# Shaping a minibinder against a bacterial MPN domain protein

Our target was an MPN domain-containing protein from a Gemmatimonadota bacterium.

The target sequence: MYRAHRRRSEALRPVWVRLIKEVDPSQPEPVQVRGPQDAVNLLRERAARELIEVFYVIALNSQSRVIAIQEVTRGILNSSLVHPREVFRLAIAFGAAGIIVAHNHPSGDPTPSADDRAITRQLVDAGRLLDIPVYDHLILGAARYLSFAEAGLL

The starting design, an 81-residue minibinder: PSPMERFFARVAELLLDLGLVVVDLVEESRRRSPEEVEALIEEALRRFRSEMIAFVLPDEVVIKRLEGGEYRPRKVIRYRQ

Predicted starting complex, target first:
Amino acid sequence: MYRAHRRRSEALRPVWVRLIKEVDPSQPEPVQVRGPQDAVNLLRERAARELIEVFYVIALNSQSRVIAIQEVTRGILNSSLVHPREVFRLAIAFGAAGIIVAHNHPSGDPTPSADDRAITRQLVDAGRLLDIPVYDHLILGAARYLSFAEAGLL
Amino acid sequence: PSPMERFFARVAELLLDLGLVVVDLVEESRRRSPEEVEALIEEALRRFRSEMIAFVLPDEVVIKRLEGGEYRPRKVIRYRQ
Repeated sequence: MYRAHRRRSEALRPVWVRLIKEVDPSQPEPVQVRGPQDAVNLLRERAARELIEVFYVIALNSQSRVIAIQEVTRGILNSSLVHPREVFRLAIAFGAAGIIVAHNHPSGDPTPSADDRAITRQLVDAGRLLDIPVYDHLILGAARYLSFAEAGLL
Repeated sequence: PSPMERFFARVAELLLDLGLVVVDLVEESRRRSPEEVEALIEEALRRFRSEMIAFVLPDEVVIKRLEGGEYRPRKVIRYRQ
């Protein structure tokens, strides 16, 4: 009677191990992200070990506290490898109010590429549609980072 | 097709690309009572069991999200909203 549609699973991407931030016993509440530096602090050590680009999603509740962190894609990042479906999968599953996305540049230079800008626009538009905003996109360099929000690029 | 029909077709395509189940109830909504349409929505929610499901109605798209074991409206997309 009614029609229902779902796109079939096309070439499946490898399922990445979800990286769940565990509660620090010395901190009775989950980490709150009040600005880009807080999100950088969550990822810096982890990202600094990577010799390739890795794309991360930080899922936040309505009080900007971290409920999950996930690696989505490993390798050269472009719009065909960073899919909004996979980026928002964690946010949808955990009931996130919004997300922060991030990736590292092994070169150490956090300057956004054209692909970084295109991916960001695509994710912001998807978040607007789903009512799960992308609060920021962070690029992690060696000692520096770039926040799309701070740069007026979001 | 009308400008509104084209808009909702594009919304439906974007939601499909995001991995949502999209349930088209436009014709059923025109033929049935509101109570009957609600029953179709509840059946689809049980049948598909997806964490987010979109329902296309004559003048809106309703996205429902599974939260705490219950589906709640997450977003309503209207042509002029």

The site took in three stretches of the target: Met1 to Arg7, which included a short strand, and two largely helical regions, His83 to Gly95 and Ala126 to Ile132.

Every structure and outcome here was computed rather than measured. Each candidate made substitutions in the best binder so far, which we'll call the incumbent.

## 1. Ser50Gly and Arg74Phe

We began with Ser50Gly in a loop and Arg74Phe in strand 4. The starting design could not be placed reliably on the target, so its residues had no known partners. So here was the deal: predicted binding stayed about the same. The candidate's placement was uncertain too, and the starting design remained the incumbent.

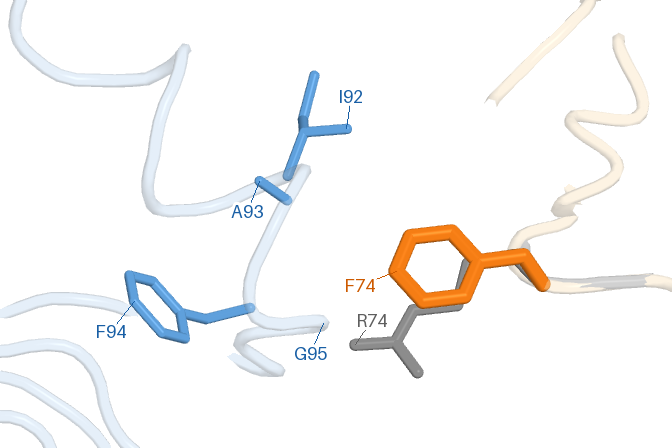
Arg74Phe near target Ile92 and Ala93, with the old binder overlaid on the new pose, the old side chain gray, the new one orange and target residues blue. In every panel, a dashed line is a polar contact in that particular model; only those that persist from model to model count as bonds in the text.

## 2. Met52Leu, Arg65Glu and Lys75Glu

Met52Leu, Arg65Glu and Lys75Glu fell in strands 2, 3 and 4. Together they were predicted to be unfavorable for binding and were dropped. Two positive charges had turned negative, but no dependable contacts told us whether that mattered.

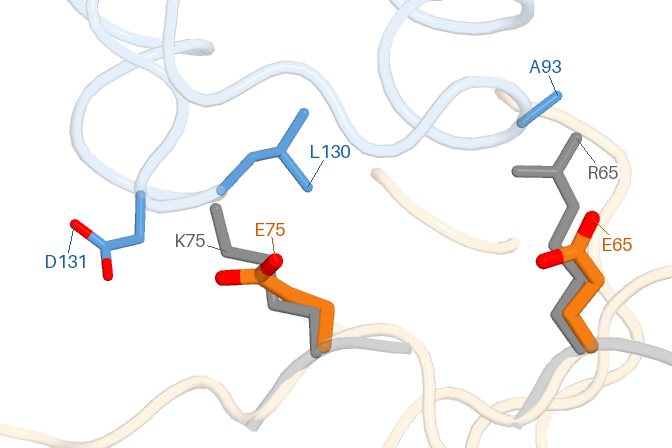
Arg65Glu and Lys75Glu near target Ala93, Leu130 and Asp131, with the binders overlaid.

## 3. Arg65Glu and Ile77Met

Next, Arg65Glu was paired with Ile77Met in strand 4. Carrying both, the binder was expected to attach less firmly, and the incumbent stayed. Reversing the charge at position 65 had now featured in two losses, though never alone.

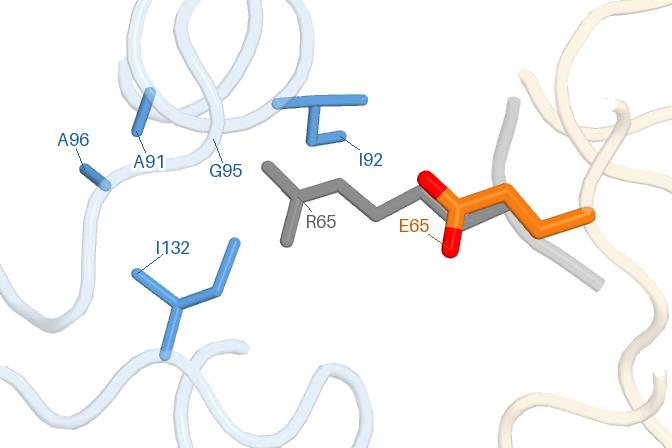
Arg65Glu with target Ile92, Gly95 and Ile132.

## 4. Arg47Tyr and Lys75Met

Arg47Tyr in helix 3 and Lys75Met in strand 4 each removed a positive charge. The modelled interface came out worse than the incumbent's, so neither was kept. There was no trustworthy pose to explain why.

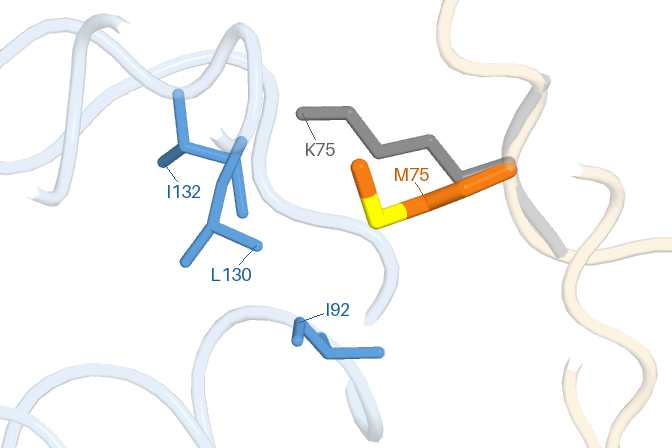
Lys75Met near target Ile92, Leu130 and Ile132, with the binders overlaid.

## 5. Leu16Arg, Arg47Glu and Lys75Val

This candidate combined Leu16Arg in helix 1, Arg47Glu in helix 3 and Lys75Val in strand 4. Its expected binding was weaker than the incumbent's, and it was set aside. Three different replacements for Lys75 had now accompanied losses, hinting that the lysine was useful, although other substitutions always came along.

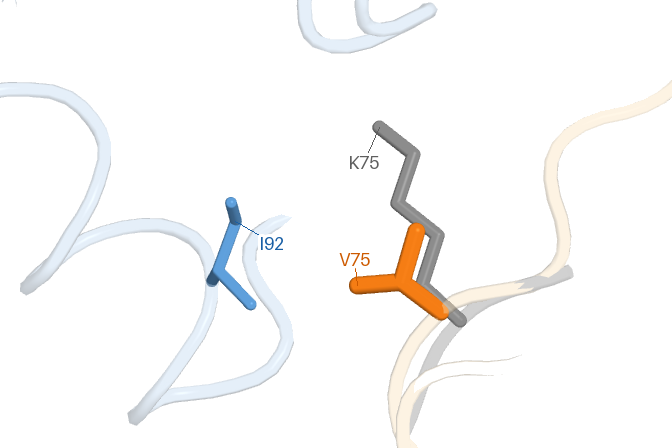
Lys75Val near target Ile92, with the binders overlaid.

## 6. Leu16Lys and Leu20Arg

Leu16Lys in helix 1 and Leu20Arg in the following loop exchanged two hydrophobic side chains for positive ones. Here was the verdict: poorer predicted binding, and no change of incumbent. Adding positive charge against an arginine-rich site may have hurt, but no reliable contacts backed that up.

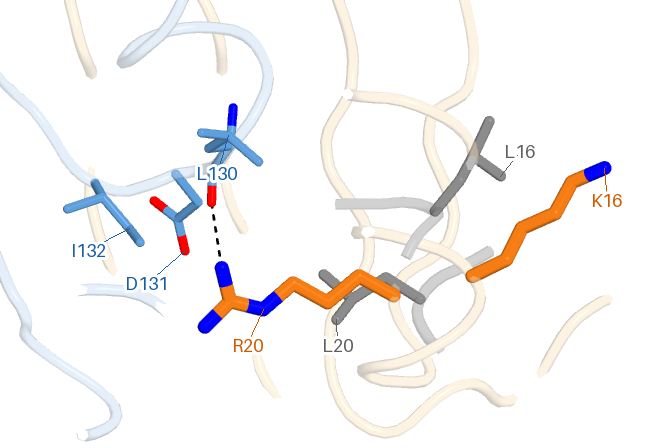
Leu20Arg and Leu16Lys with target Leu130, Asp131 and Ile132, with the binders overlaid.

## 7. Glu13Ser, Ile63Thr and Ile77Leu

Then came Glu13Ser in helix 1, Ile63Thr in strand 3 and Ile77Leu in strand 4. The set was computed to be unfavorable for binding and was discarded. With the placement unresolved, we could not separate the lost charge from the altered hydrophobic surface.

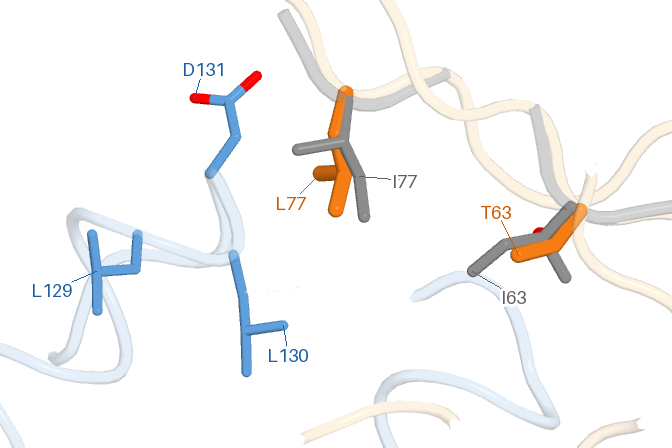
Ile77Leu and Ile63Thr near target Leu129, Leu130 and Asp131, with the binders overlaid.

## 8. Asp17Glu and Val21Ile

Asp17Glu in helix 1 and Val21Ile in the adjoining loop each added a single carbon. With these, the binder was predicted to hold on less firmly, so both were dropped. Conservative chemistry was no guarantee of a neutral result, and the cause stayed unclear.

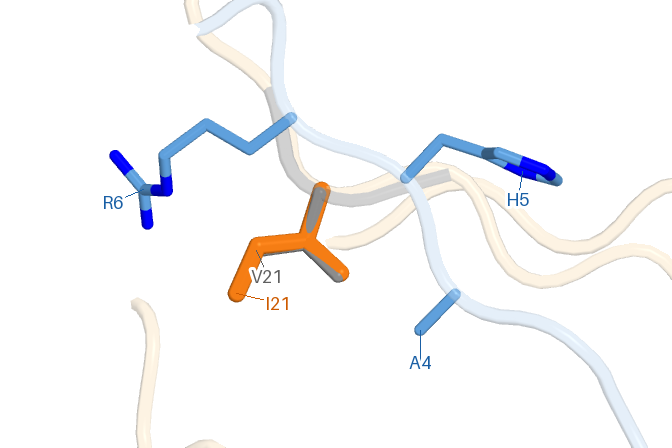
Val21Ile beside target Ala4, His5 and Arg6.

## 9. Leu14Phe and Glu43Asp

Leu14Phe put an aromatic ring on helix 1, while Glu43Asp shortened an acid on helix 3. The predicted interface was poorer than that of the incumbent, which stayed. Both new residues generally favor helices less than the old ones, which offered one possible reason.

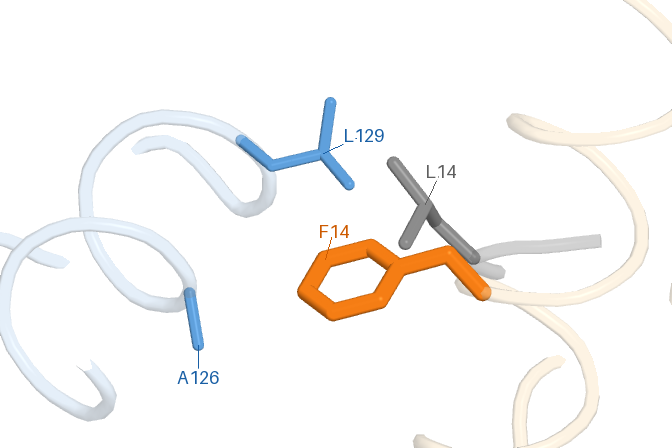
Leu14Phe beside target Ala126 and Leu129.

## 10. Glu13Tyr and Asp24Asn

Glu13Tyr in helix 1 and Asp24Asn in strand 1 neutralized two acids. Binding was expected to be weaker than the incumbent's, and the pair went no further. Less attraction to the target's arginines was plausible, though we had no settled pose to check.

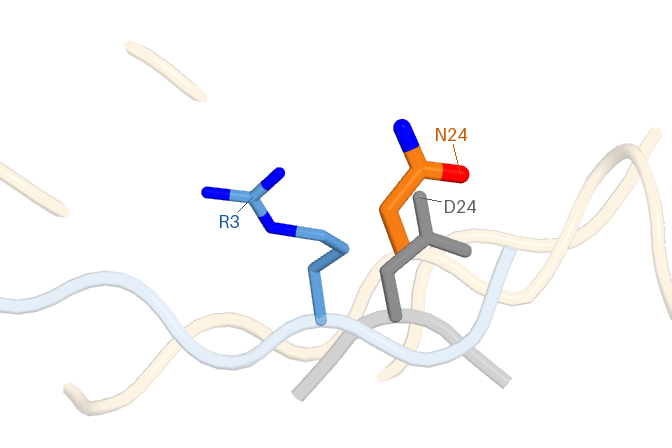
Asp24Asn beside target Arg3.

## 11. Val22Asn and Glu51Trp

Val22Asn made a strand 1 position polar, and Glu51Trp put a bulky ring in a loop. The upshot was worse predicted binding, so the incumbent held. Asparagine suits strands less well than valine does, which might have contributed.

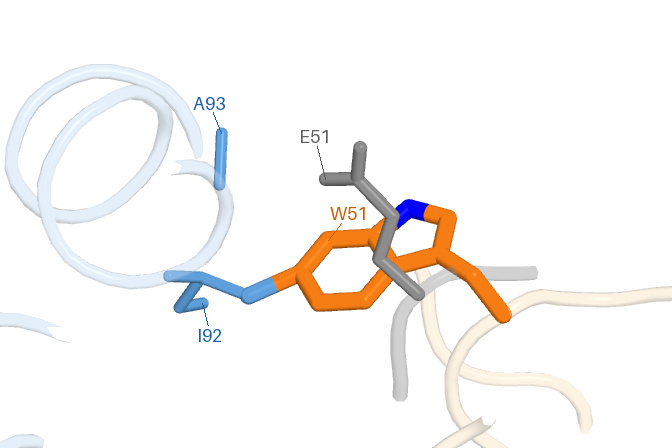
Glu51Trp beside target Ile92 and Ala93.

## 12. Glu13Asp, Ile63Leu and Ile77Trp

Glu13Asp, Ile63Leu and Ile77Trp revisited helix 1 and strands 3 and 4. They were modelled as unfavorable for binding and were left behind. Every candidate altering Glu13 or Ile77 had so far lost, with no firm contacts to account for it.

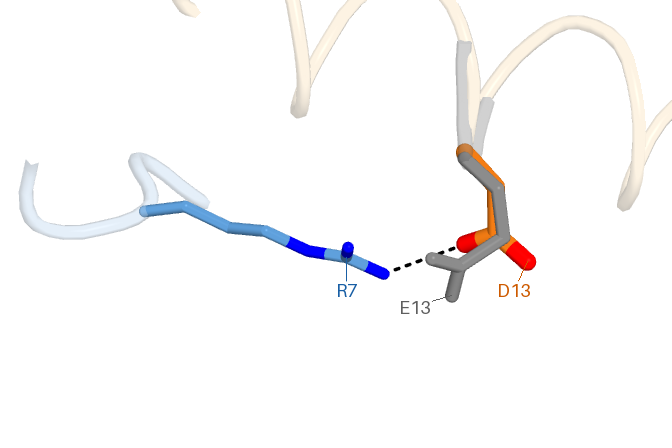
Glu13Asp beside target Arg7.

## 13. Leu20Phe and Glu51Lys

Leu20Phe and Glu51Lys changed two loop residues, neither with a known partner. Carrying them, the binder was predicted to attach far more firmly, and it became the incumbent.

Now we had a credible pose. The binder's Phe20 lay against target Arg89 and Ile92, while its Lys51 made no consistent contact. A flat aromatic ring can rest along an arginine and cover a neighboring hydrophobic side chain, so Phe20 was the likelier cause, although it was not tested alone.

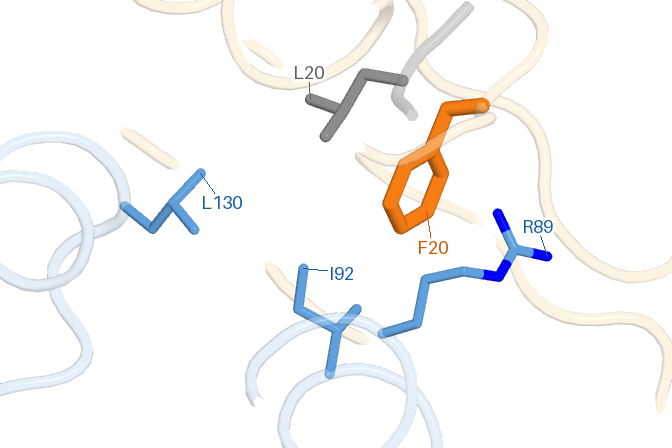
Leu20Phe among target Arg89, Ile92 and Leu130.

## 14. Leu18Ala and Ile63Leu

The next substitutions were Leu18Ala and Ile63Leu. At the end of binder helix 1, Leu18 had nestled against target Pro84 and Arg85, its backbone hydrogen-bonded to target Arg89. In binder strand 3, Ile63 had touched target Ile92.

The computed interface was far worse than the incumbent's, and the candidate was rejected. It no longer had a reliable placement. Alanine probably left a gap where leucine had fitted, though the changed branching at position 63 could also have hurt.

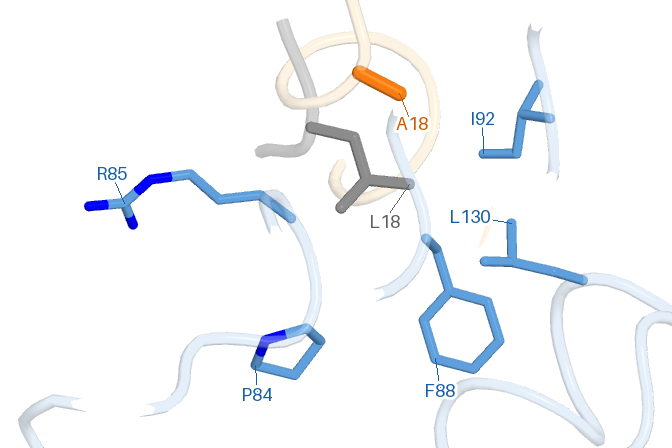
Leu18Ala with target Pro84, Arg85 and Phe88.

## 15. Arg47Glu and Lys51Glu

Arg47Glu reversed a charge on helix 3, and Lys51Glu restored the original loop residue. The binder's Arg47 had only grazed target Tyr2, and its Lys51 had lacked a regular partner. Expected binding was stronger than the incumbent's, so this candidate took over.

The new Glu47 hydrogen-bonded to target Tyr2, and the restored Glu51 just brushed target Arg89. Elsewhere, binder Met52 gained packing against target Ile92, while binder Asp17 and Leu40 lost theirs against target Arg7 and Tyr2, respectively. The hydrogen bond or a better charge match with this basic site might explain the gain. Evidently Lys51 was dispensable here, and Arg47Glu, part of a loss in candidate 5, could succeed in other company.

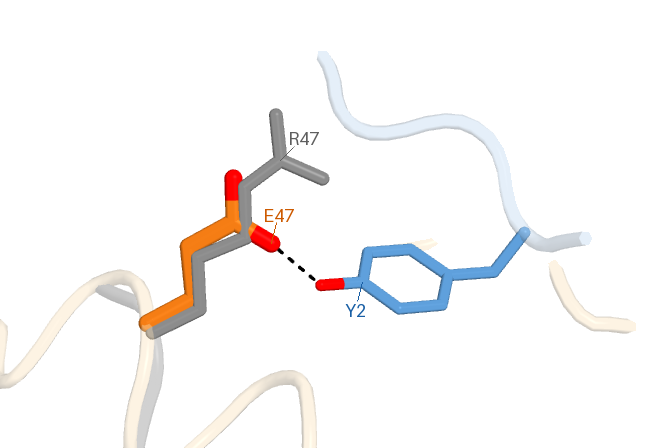
Arg47Glu beside target Tyr2.

## 16. Gly19Asp, Val21Pro and Arg49Glu

Gly19Asp, Val21Pro and Arg49Glu all lay in loops. The binder's Gly19 had made a backbone hydrogen bond to target Arg89, its Val21 had leaned on target Arg6, and its Arg49 had no lasting contact. Here was the result: better predicted binding, and all three were carried forward.

The new Asp19 kept that backbone bond and added packing against target Arg85. Binder Pro21 still met target Arg6, and binder Glu49 found no steady partner. Replacing glycine and introducing proline may have stiffened the loop around Phe20, while the added negative charge may have suited the target's arginines. No single substitution could claim the credit.

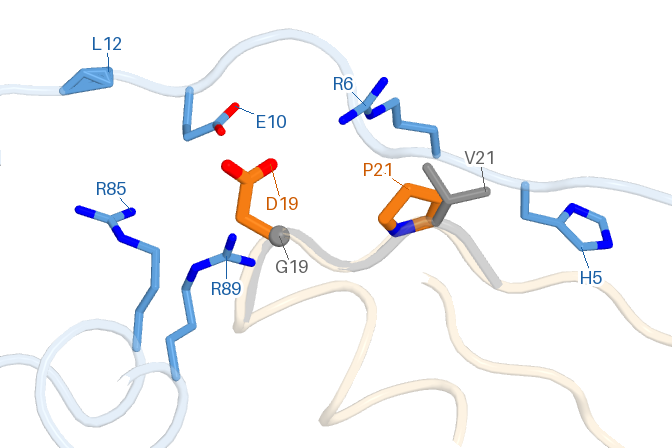
Gly19Asp and Val21Pro with target Arg6, Arg85 and Arg89.

## 17. Leu18Met, Phe20Asp and Ile77Gln

This candidate carried Leu18Met, Phe20Asp and Ile77Gln. The binder's Leu18 had contacted target Pro84, Arg85 and Arg89, its Phe20 had covered target Arg89 and Ile92, and its Ile77 had rested on target Leu130.

The combination was predicted to be strongly unfavorable for binding, and the incumbent stood. No dependable pose remained. Making two hydrophobic contacts polar probably cost important packing, and flexible methionine may have fitted less well than leucine. Extra negative charge was clearly no sure route to improvement.

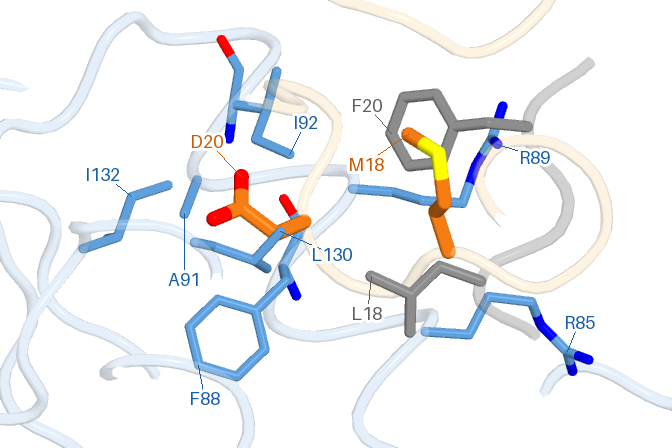
Leu18Met and Phe20Asp near target Arg85, Arg89 and Ile92, with the binders overlaid.

## What this target wants from a binder

The best design overall was candidate 16, with a confidently modelled interface and far better predicted binding than the start. It differed from the start by Gly19Asp, Leu20Phe, Val21Pro, Arg47Glu and Arg49Glu.

Its sequence: PSPMERFFARVAELLLDLDFPVVDLVEESRRRSPEEVEALIEEALREFESEMIAFVLPDEVVIKRLEGGEYRPRKVIRYRQ

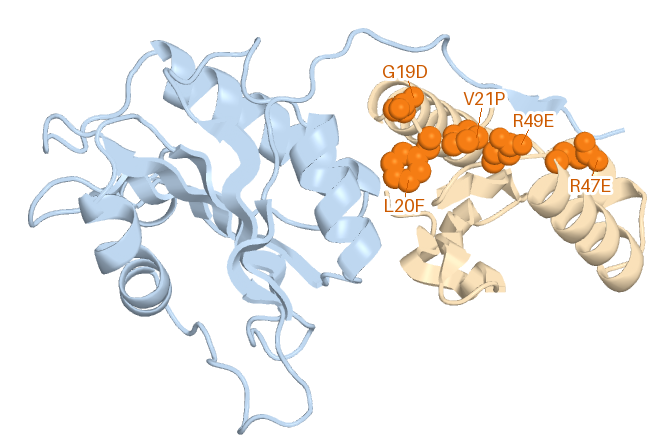
The final complex, with the target pale blue, the binder pale orange and side chains that differ from the start as orange spheres.

Above all, the predictions favored hydrophobic packing around the end of binder helix 1: leucine at 18 against target Pro84 and Arg85, and phenylalanine at 20 against target Arg89 and Ile92, flanked by aspartate at 19 and proline at 21. Binder Met52 and Ile63 also covered target Ile92, while binder Leu14, Leu15 and Ile77 gathered on target Leu130.

The favored design also paired strands, with binder Val22 and Asp24 making backbone hydrogen bonds to target His5 and Arg3. Its charges matched locally: binder Glu13 and Asp17 formed salt bridges with target Arg7, and binder Lys75 and Arg80 did so with target Asp131. Binder Arg65 and Arg74 hydrogen-bonded to the backbone of target Ala93. In hindsight, these contacts might explain several early losses, though the starting design need not have shared them.

Acids at binder positions 47, 49 and 51 accompanied gains, yet none was a steady contact in the final complex, so any benefit may have come from overall charge. The predictions thus favored acids at the edges and against the target's arginines, with positive side chains kept near target Asp131. They argued against sets of substitutions that shrank Leu18, put a charge at position 16 or 20, or replaced Ile63, Lys75 or Ile77 in the binder.